Shaping a nanobody against a cyanobacterial CheW-like domain

A tryptophan stood out at this site, its broad ring sitting on a strand just past a glycine, a serine and a threonine. It belonged to the target, a CheW-like domain-containing protein from Cyanophyceae. Every structure here was modeled, and every verdict on binding was a prediction drawn from those models rather than a measurement.

The target sequence was: MKSSAIALRSIPEQLGQVYLKFDLGAKVPVVVPMNYVREAISRSLQQLTPMPDMPPYVLGLMHRQAQVMWAIDLAQLLEVGSINAHLAEQDFIILRVGSTSFAIAVHQIHGSTWLSAEEIQPSLSHAAGRFSHYLSGCVLKKQEVMFVLDAEAIVQSPNFQRTESF

The starting nanobody was: QVQLVESGGGVVQPGRSLRLSCAASGFTFGVLNMGWYRQAPGKQRELVASISNSGSDINYADSVKGRFTISRDNSKNTMYLQMNSLKPEDTAVYYCATLIYDRDDDLEPDHWGQGTQVTVSS

Numbering ran sequentially along each chain, with no antibody scheme. The binder's CDR3 paired backbone to backbone with target S112 and that tryptophan, W114, while CDR1 and CDR2 met the region around target I109. Each mutant was compared with its parent, the best design at the time.

The first mutant combined N53Y and Y101R. Binder N53 had rested on target I109 and hydrogen-bonded to its backbone, while Y101 had made the backbone pairing and lain against target T113. The mutant was predicted to bind far more weakly. It had no reliable pose, so neither mutation could be singled out.

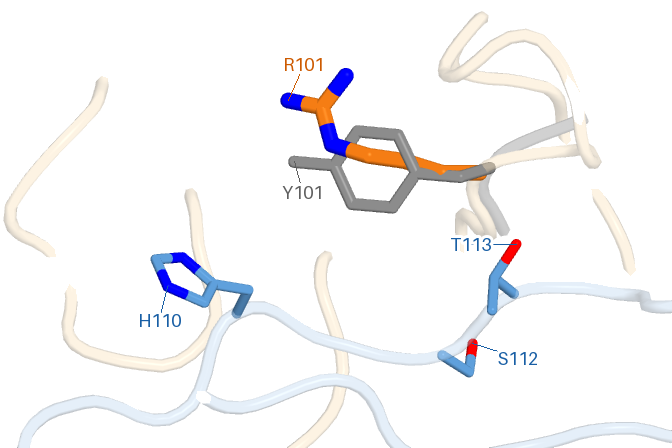
Y101R is overlaid on the parent's pose, with the old side chain gray, the new one orange, and target H110, S112 and T113 blue. Only one of the repeated predictions is pictured each time, with dashes for its possible hydrogen bonds; the text counts only contacts that most of the models share.

Next came V31L with R103Q. Binder V31 had nestled among target L20, M34 and I109, and R103 had formed a salt bridge with target E119. The pair was predicted to be severely damaging, and the model could not place the binder with confidence. Leucine may have crowded the hydrophobic patch, or the lost charge may have mattered.

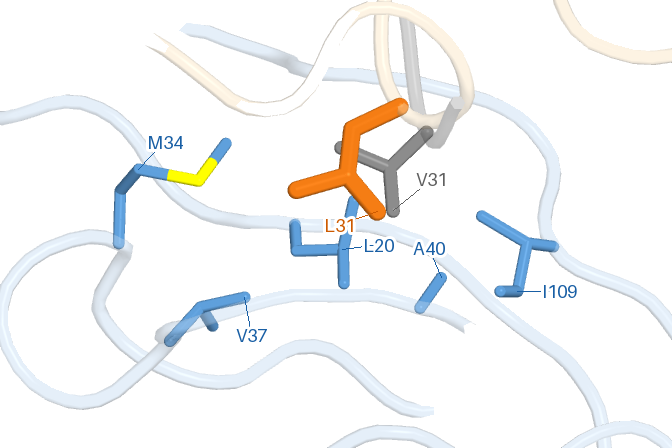
V31L is shown among target L20, M34, V37, A40 and I109.

N53H and R103Y then changed the binder's contacts with target I109 and E119 together. This mutant underperformed badly in silico. No dependable structure emerged to say which ring was responsible.

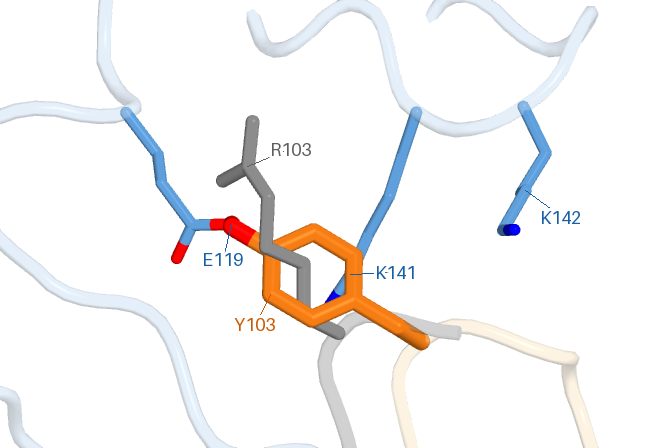
R103Y appears with target E119, K141 and K142.

D110Y replaced a CDR3 aspartate that had no lasting contact with the target. It was predicted to strengthen binding, and the mutant became the parent. The tyrosine settled on target V18, probably offering a better surface to that hydrophobic side chain than a carboxylate could. The pose also shifted, leaving binder R103 only brushing target K141, and binder D105 paired with target K21 instead of K141.

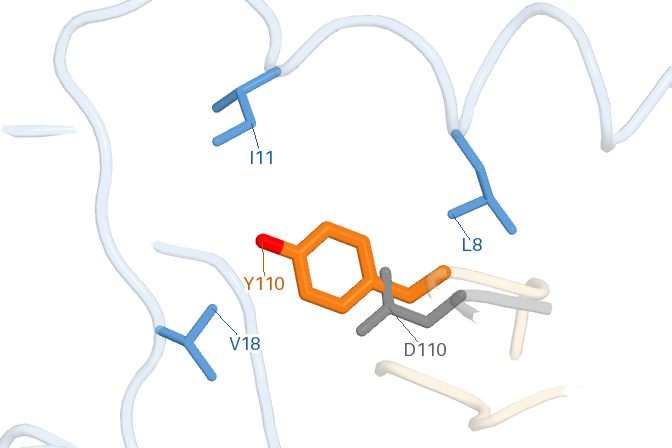
D110Y is shown with target L8, I11 and V18.

R103H and P109H altered two peripheral binder residues, which had grazed target K141 and M1, respectively. Predicted binding was far weaker, with no trustworthy pose. Such faint contacts did not explain the loss, though the proline may have helped shape CDR3.

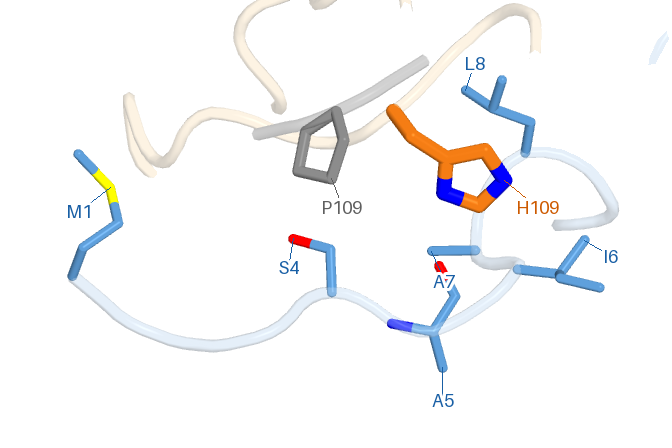
P109H appears near target M1, S4, A5 and I6.

I100V shortened a binder side chain that had lain against target V18, S112, T113 and W114. This mutation alone was predicted to be highly damaging. The binder no longer had a clear placement, suggesting that isoleucine's extra carbon was needed to fill the space over the strand.

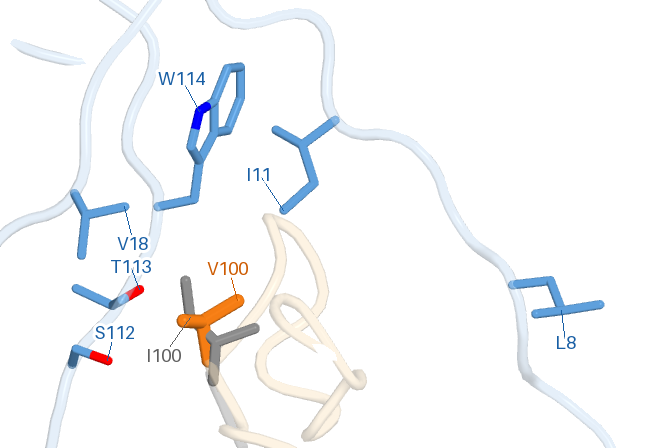
I100V is shown with target V18, S112, T113 and W114.

N53H, now by itself, replaced the binder asparagine bonded to the backbone of target I109. The mutant was predicted to bind more weakly. Histidine kept the hydrogen bond and added packing on I109, so the contacts did not account for the decline.

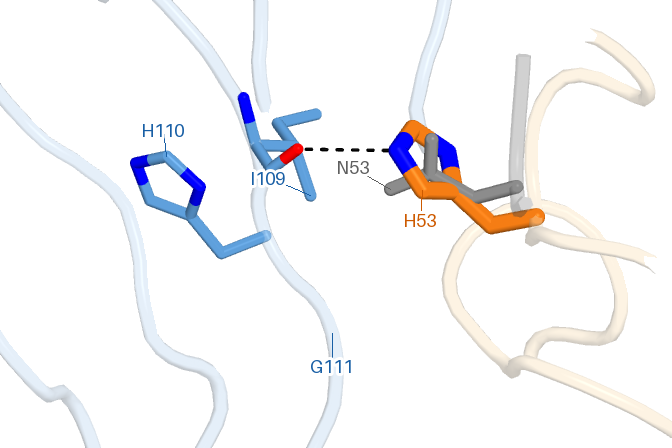
N53H appears beside target I109, H110 and G111.

I100P revisited the binder isoleucine that covered target V18 and S112 through W114. It underperformed the parent by a wide margin in silico and gave no credible pose. Proline, like valine, probably lacked the reach, and it may also have distorted the backbone beside the strand pairing.

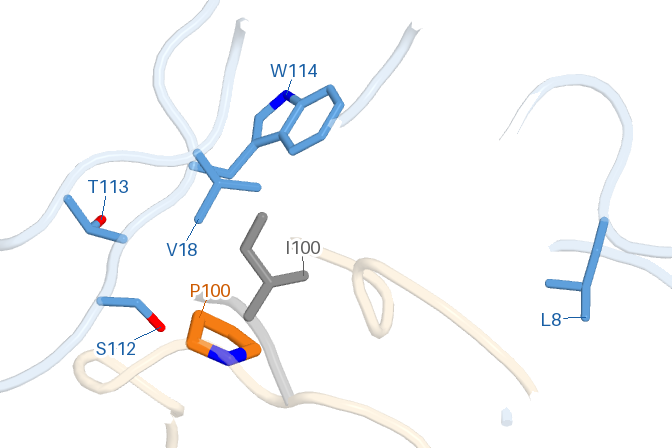
I100P is shown with target V18, S112, T113 and W114.

L32F came with D105S. Binder L32 had only skimmed target S112, while D105 had held the salt bridge to target K21. Together they were predicted to weaken binding greatly. F32 packed against target M34 and S112, and the backbone of binder V31 gained a hydrogen bond to S112. However, S105 scarcely reached target K141, and binder N33 lost its bond to the backbone of target H110. The lost polar interactions may have outweighed the added packing.

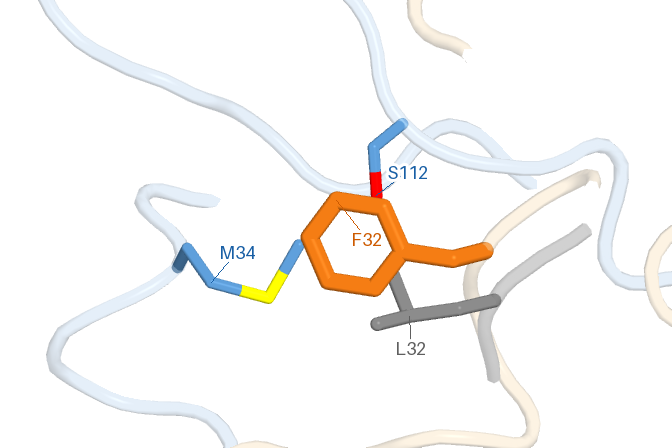
L32F appears with target M34 and S112.

N53M and P109Y changed the binder's hydrogen bond partner for target I109 and the proline near target M1. The combination was predicted to be very damaging, and its pose was uncertain. Methionine's lack of an amide and a looser CDR3 were both possible causes.

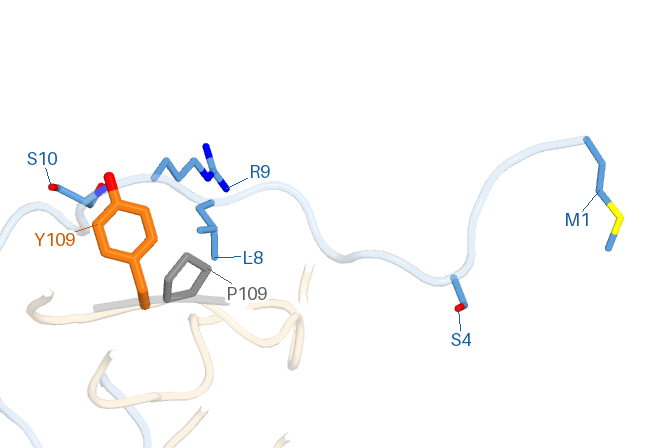
P109Y is shown near target M1, S4, L8, R9 and S10.

Y101L and Y110L exchanged the binder tyrosines on target T113 and V18 for leucines. This mutant fell far short of the parent in silico. With no convincing complex, the effects could not be separated, although the ring at binder position 110 had been helpful earlier.

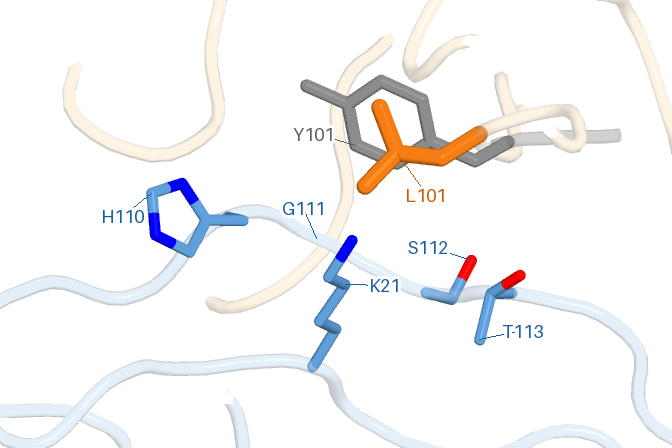
Y101L appears with target K21 and H110 through T113.

D105K and Y110M reversed the binder charge facing target K21 and replaced the ring on target V18. Binding was predicted to weaken sharply, and no pose was secure. Repulsion between lysines could have contributed, as could trading a rigid ring for a flexible chain.

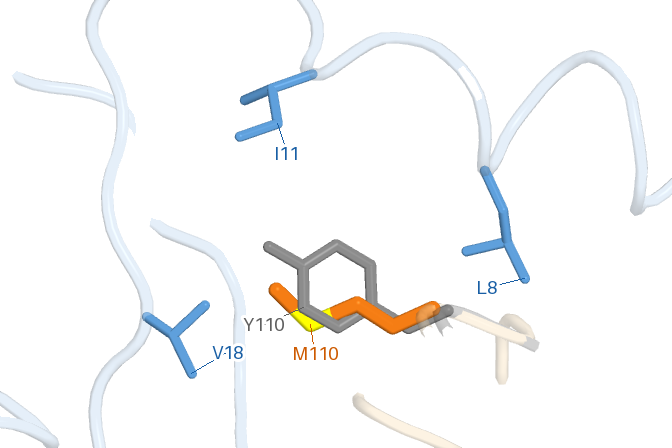
Y110M is overlaid on the parent's pose beside target L8, I11 and V18.

N53D with Y110A altered the binder residues touching target I109 and V18. This pair was also predicted to bind far more weakly, and its placement remained unresolved. Alanine was probably too short to reach V18, and aspartate could not donate a hydrogen bond as asparagine could.

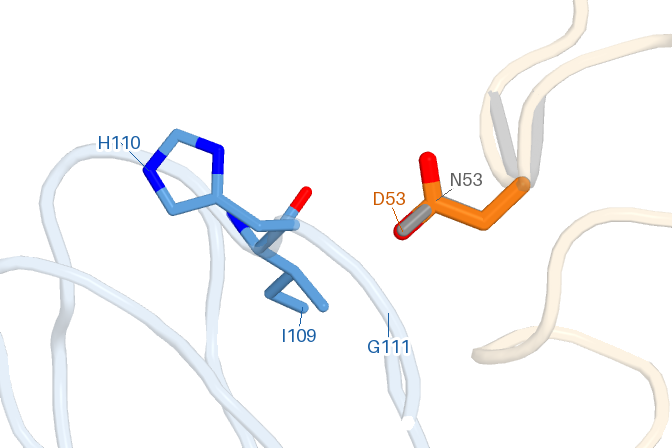
N53D is overlaid on the parent's pose beside target I109, H110 and G111.

R103H and Y110W changed the binder arginine at the edge of target K141 and the tyrosine on target V18. They were predicted to be tolerated, with about the same binding, and the parent was retained. In a shifted pose, W110 touched target V18 and W114. H103 packed along target L15 and W114 through S116, with hydrogen bonds to target L15, E119 and K141. Binder N53 lost its bond to target I109, which may have offset some of this, but more contacts clearly did not guarantee a better prediction.

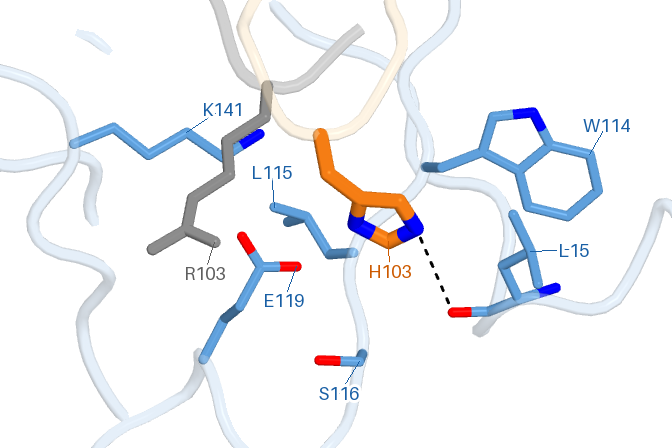
R103H is shown among target L15, W114, L115, S116, E119 and K141.

G30S was paired with R103Y. Binder G30 had made no stable contact, and R103 had lightly touched target K141. The mutant outperformed the parent in silico and took its place. S30 rested on target A40 and hydrogen-bonded to its backbone, while Y103 lay across target W114, L115 and S116. Binder V31 also reached target V37, although N53 gave up its bond to target I109. The small hydroxyl, the aromatic ring or both could have supplied the gain.

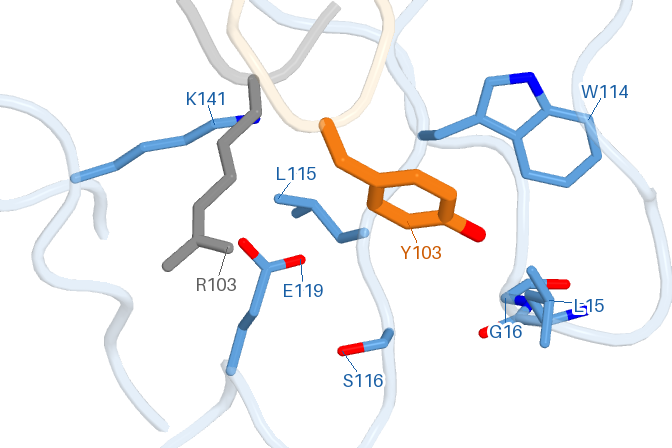
R103Y appears with target L15, W114, L115, S116 and K141.

I100V and Y103P reduced two binder side chains that touched target W114, one also reaching V18 and the other L115 and S116. They were predicted to be severely damaging, with no well-defined pose. Valine had already been costly alone, so the proline's share was unknown.

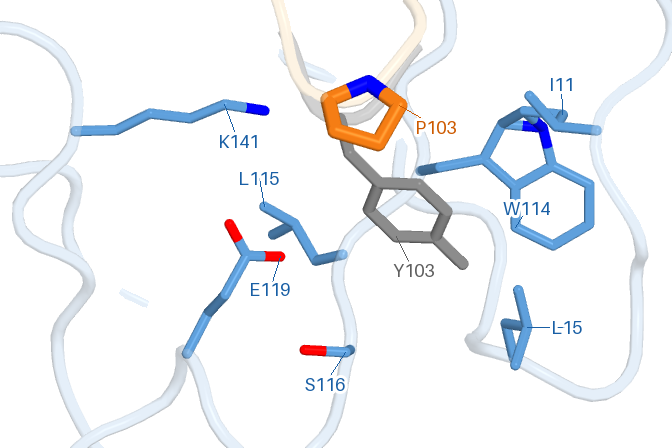
Y103P is overlaid on the parent's pose near target W114, L115 and S116.

N33Y was combined with Y101L. Binder N33 had bonded to the backbone of target H110, and Y101 had paired with target S112 and W114 while lying on T113. The mutant was predicted to bind more tightly and was carried forward. The pose shifted, with Y33 covering target I109, H110 and G111 and bonding to the I109 backbone. L101 kept the backbone pairing with target S112 and packed against K21, S112 and T113.

Elsewhere, binder D105 formed a salt bridge with target K21, while binder L99 lost its bond to target S112 and I100 left target V18. The new ring plausibly suited the flat surface at the target glycine, though neither mutation was tested alone. Leucine's acceptance here suggested that its earlier poor showing had owed more to Y110L or to the different parent.

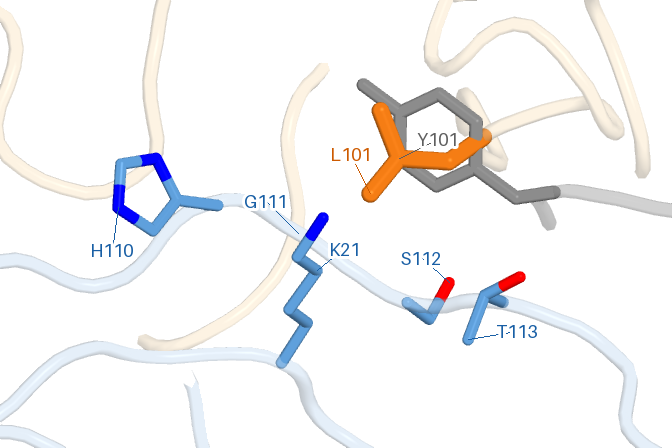
Y101L is shown with target K21, H110, G111, S112 and T113.

That mutant was the best overall. It carried G30S, N33Y, Y101L, R103Y and D110Y, had a confidently modeled interface, and was predicted to bind far more tightly than the starting nanobody.

Its sequence was: QVQLVESGGGVVQPGRSLRLSCAASGFTFSVLYMGWYRQAPGKQRELVASISNSGSDINYADSVKGRFTISRDNSKNTMYLQMNSLKPEDTAVYYCATLILDYDDDLEPYHWGQGTQVTVSS

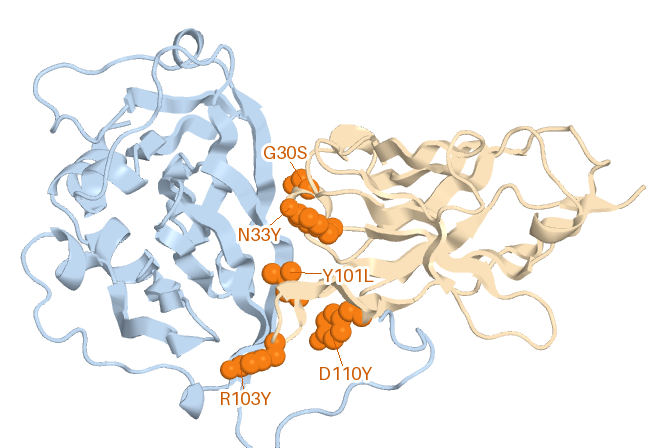
The whole final complex shows the target in pale blue and the binder in pale orange, with side chains that differ from the start as orange spheres.

What the predictions favored was a binder that followed the target strand from I109 to T113, with tyrosine at binder position 33, isoleucine at 100, and a leucine at 101 whose backbone paired with target S112. Nearby, they favored a small hydroxyl at binder position 30 for the backbone of target A40, and a compact valine at 31 for the hydrophobic patch of target L20, M34 and V37. Aromatic residues suited binder positions 103 and 110, although their partners moved with the pose, ending as target K141 and K142 for the former and R9 for the latter. An acid at binder position 105 complemented target K21, despite lying near target E144.

The clearest things to avoid in the binder, each tested alone, were valine or proline at 100 and histidine at 53. With less certainty, because the mutations came in pairs, the predictions also disfavored other replacements of N53, enlarging V31 or L32, removing the acid at 105, replacing P109, and giving up the aromatic ring at 110.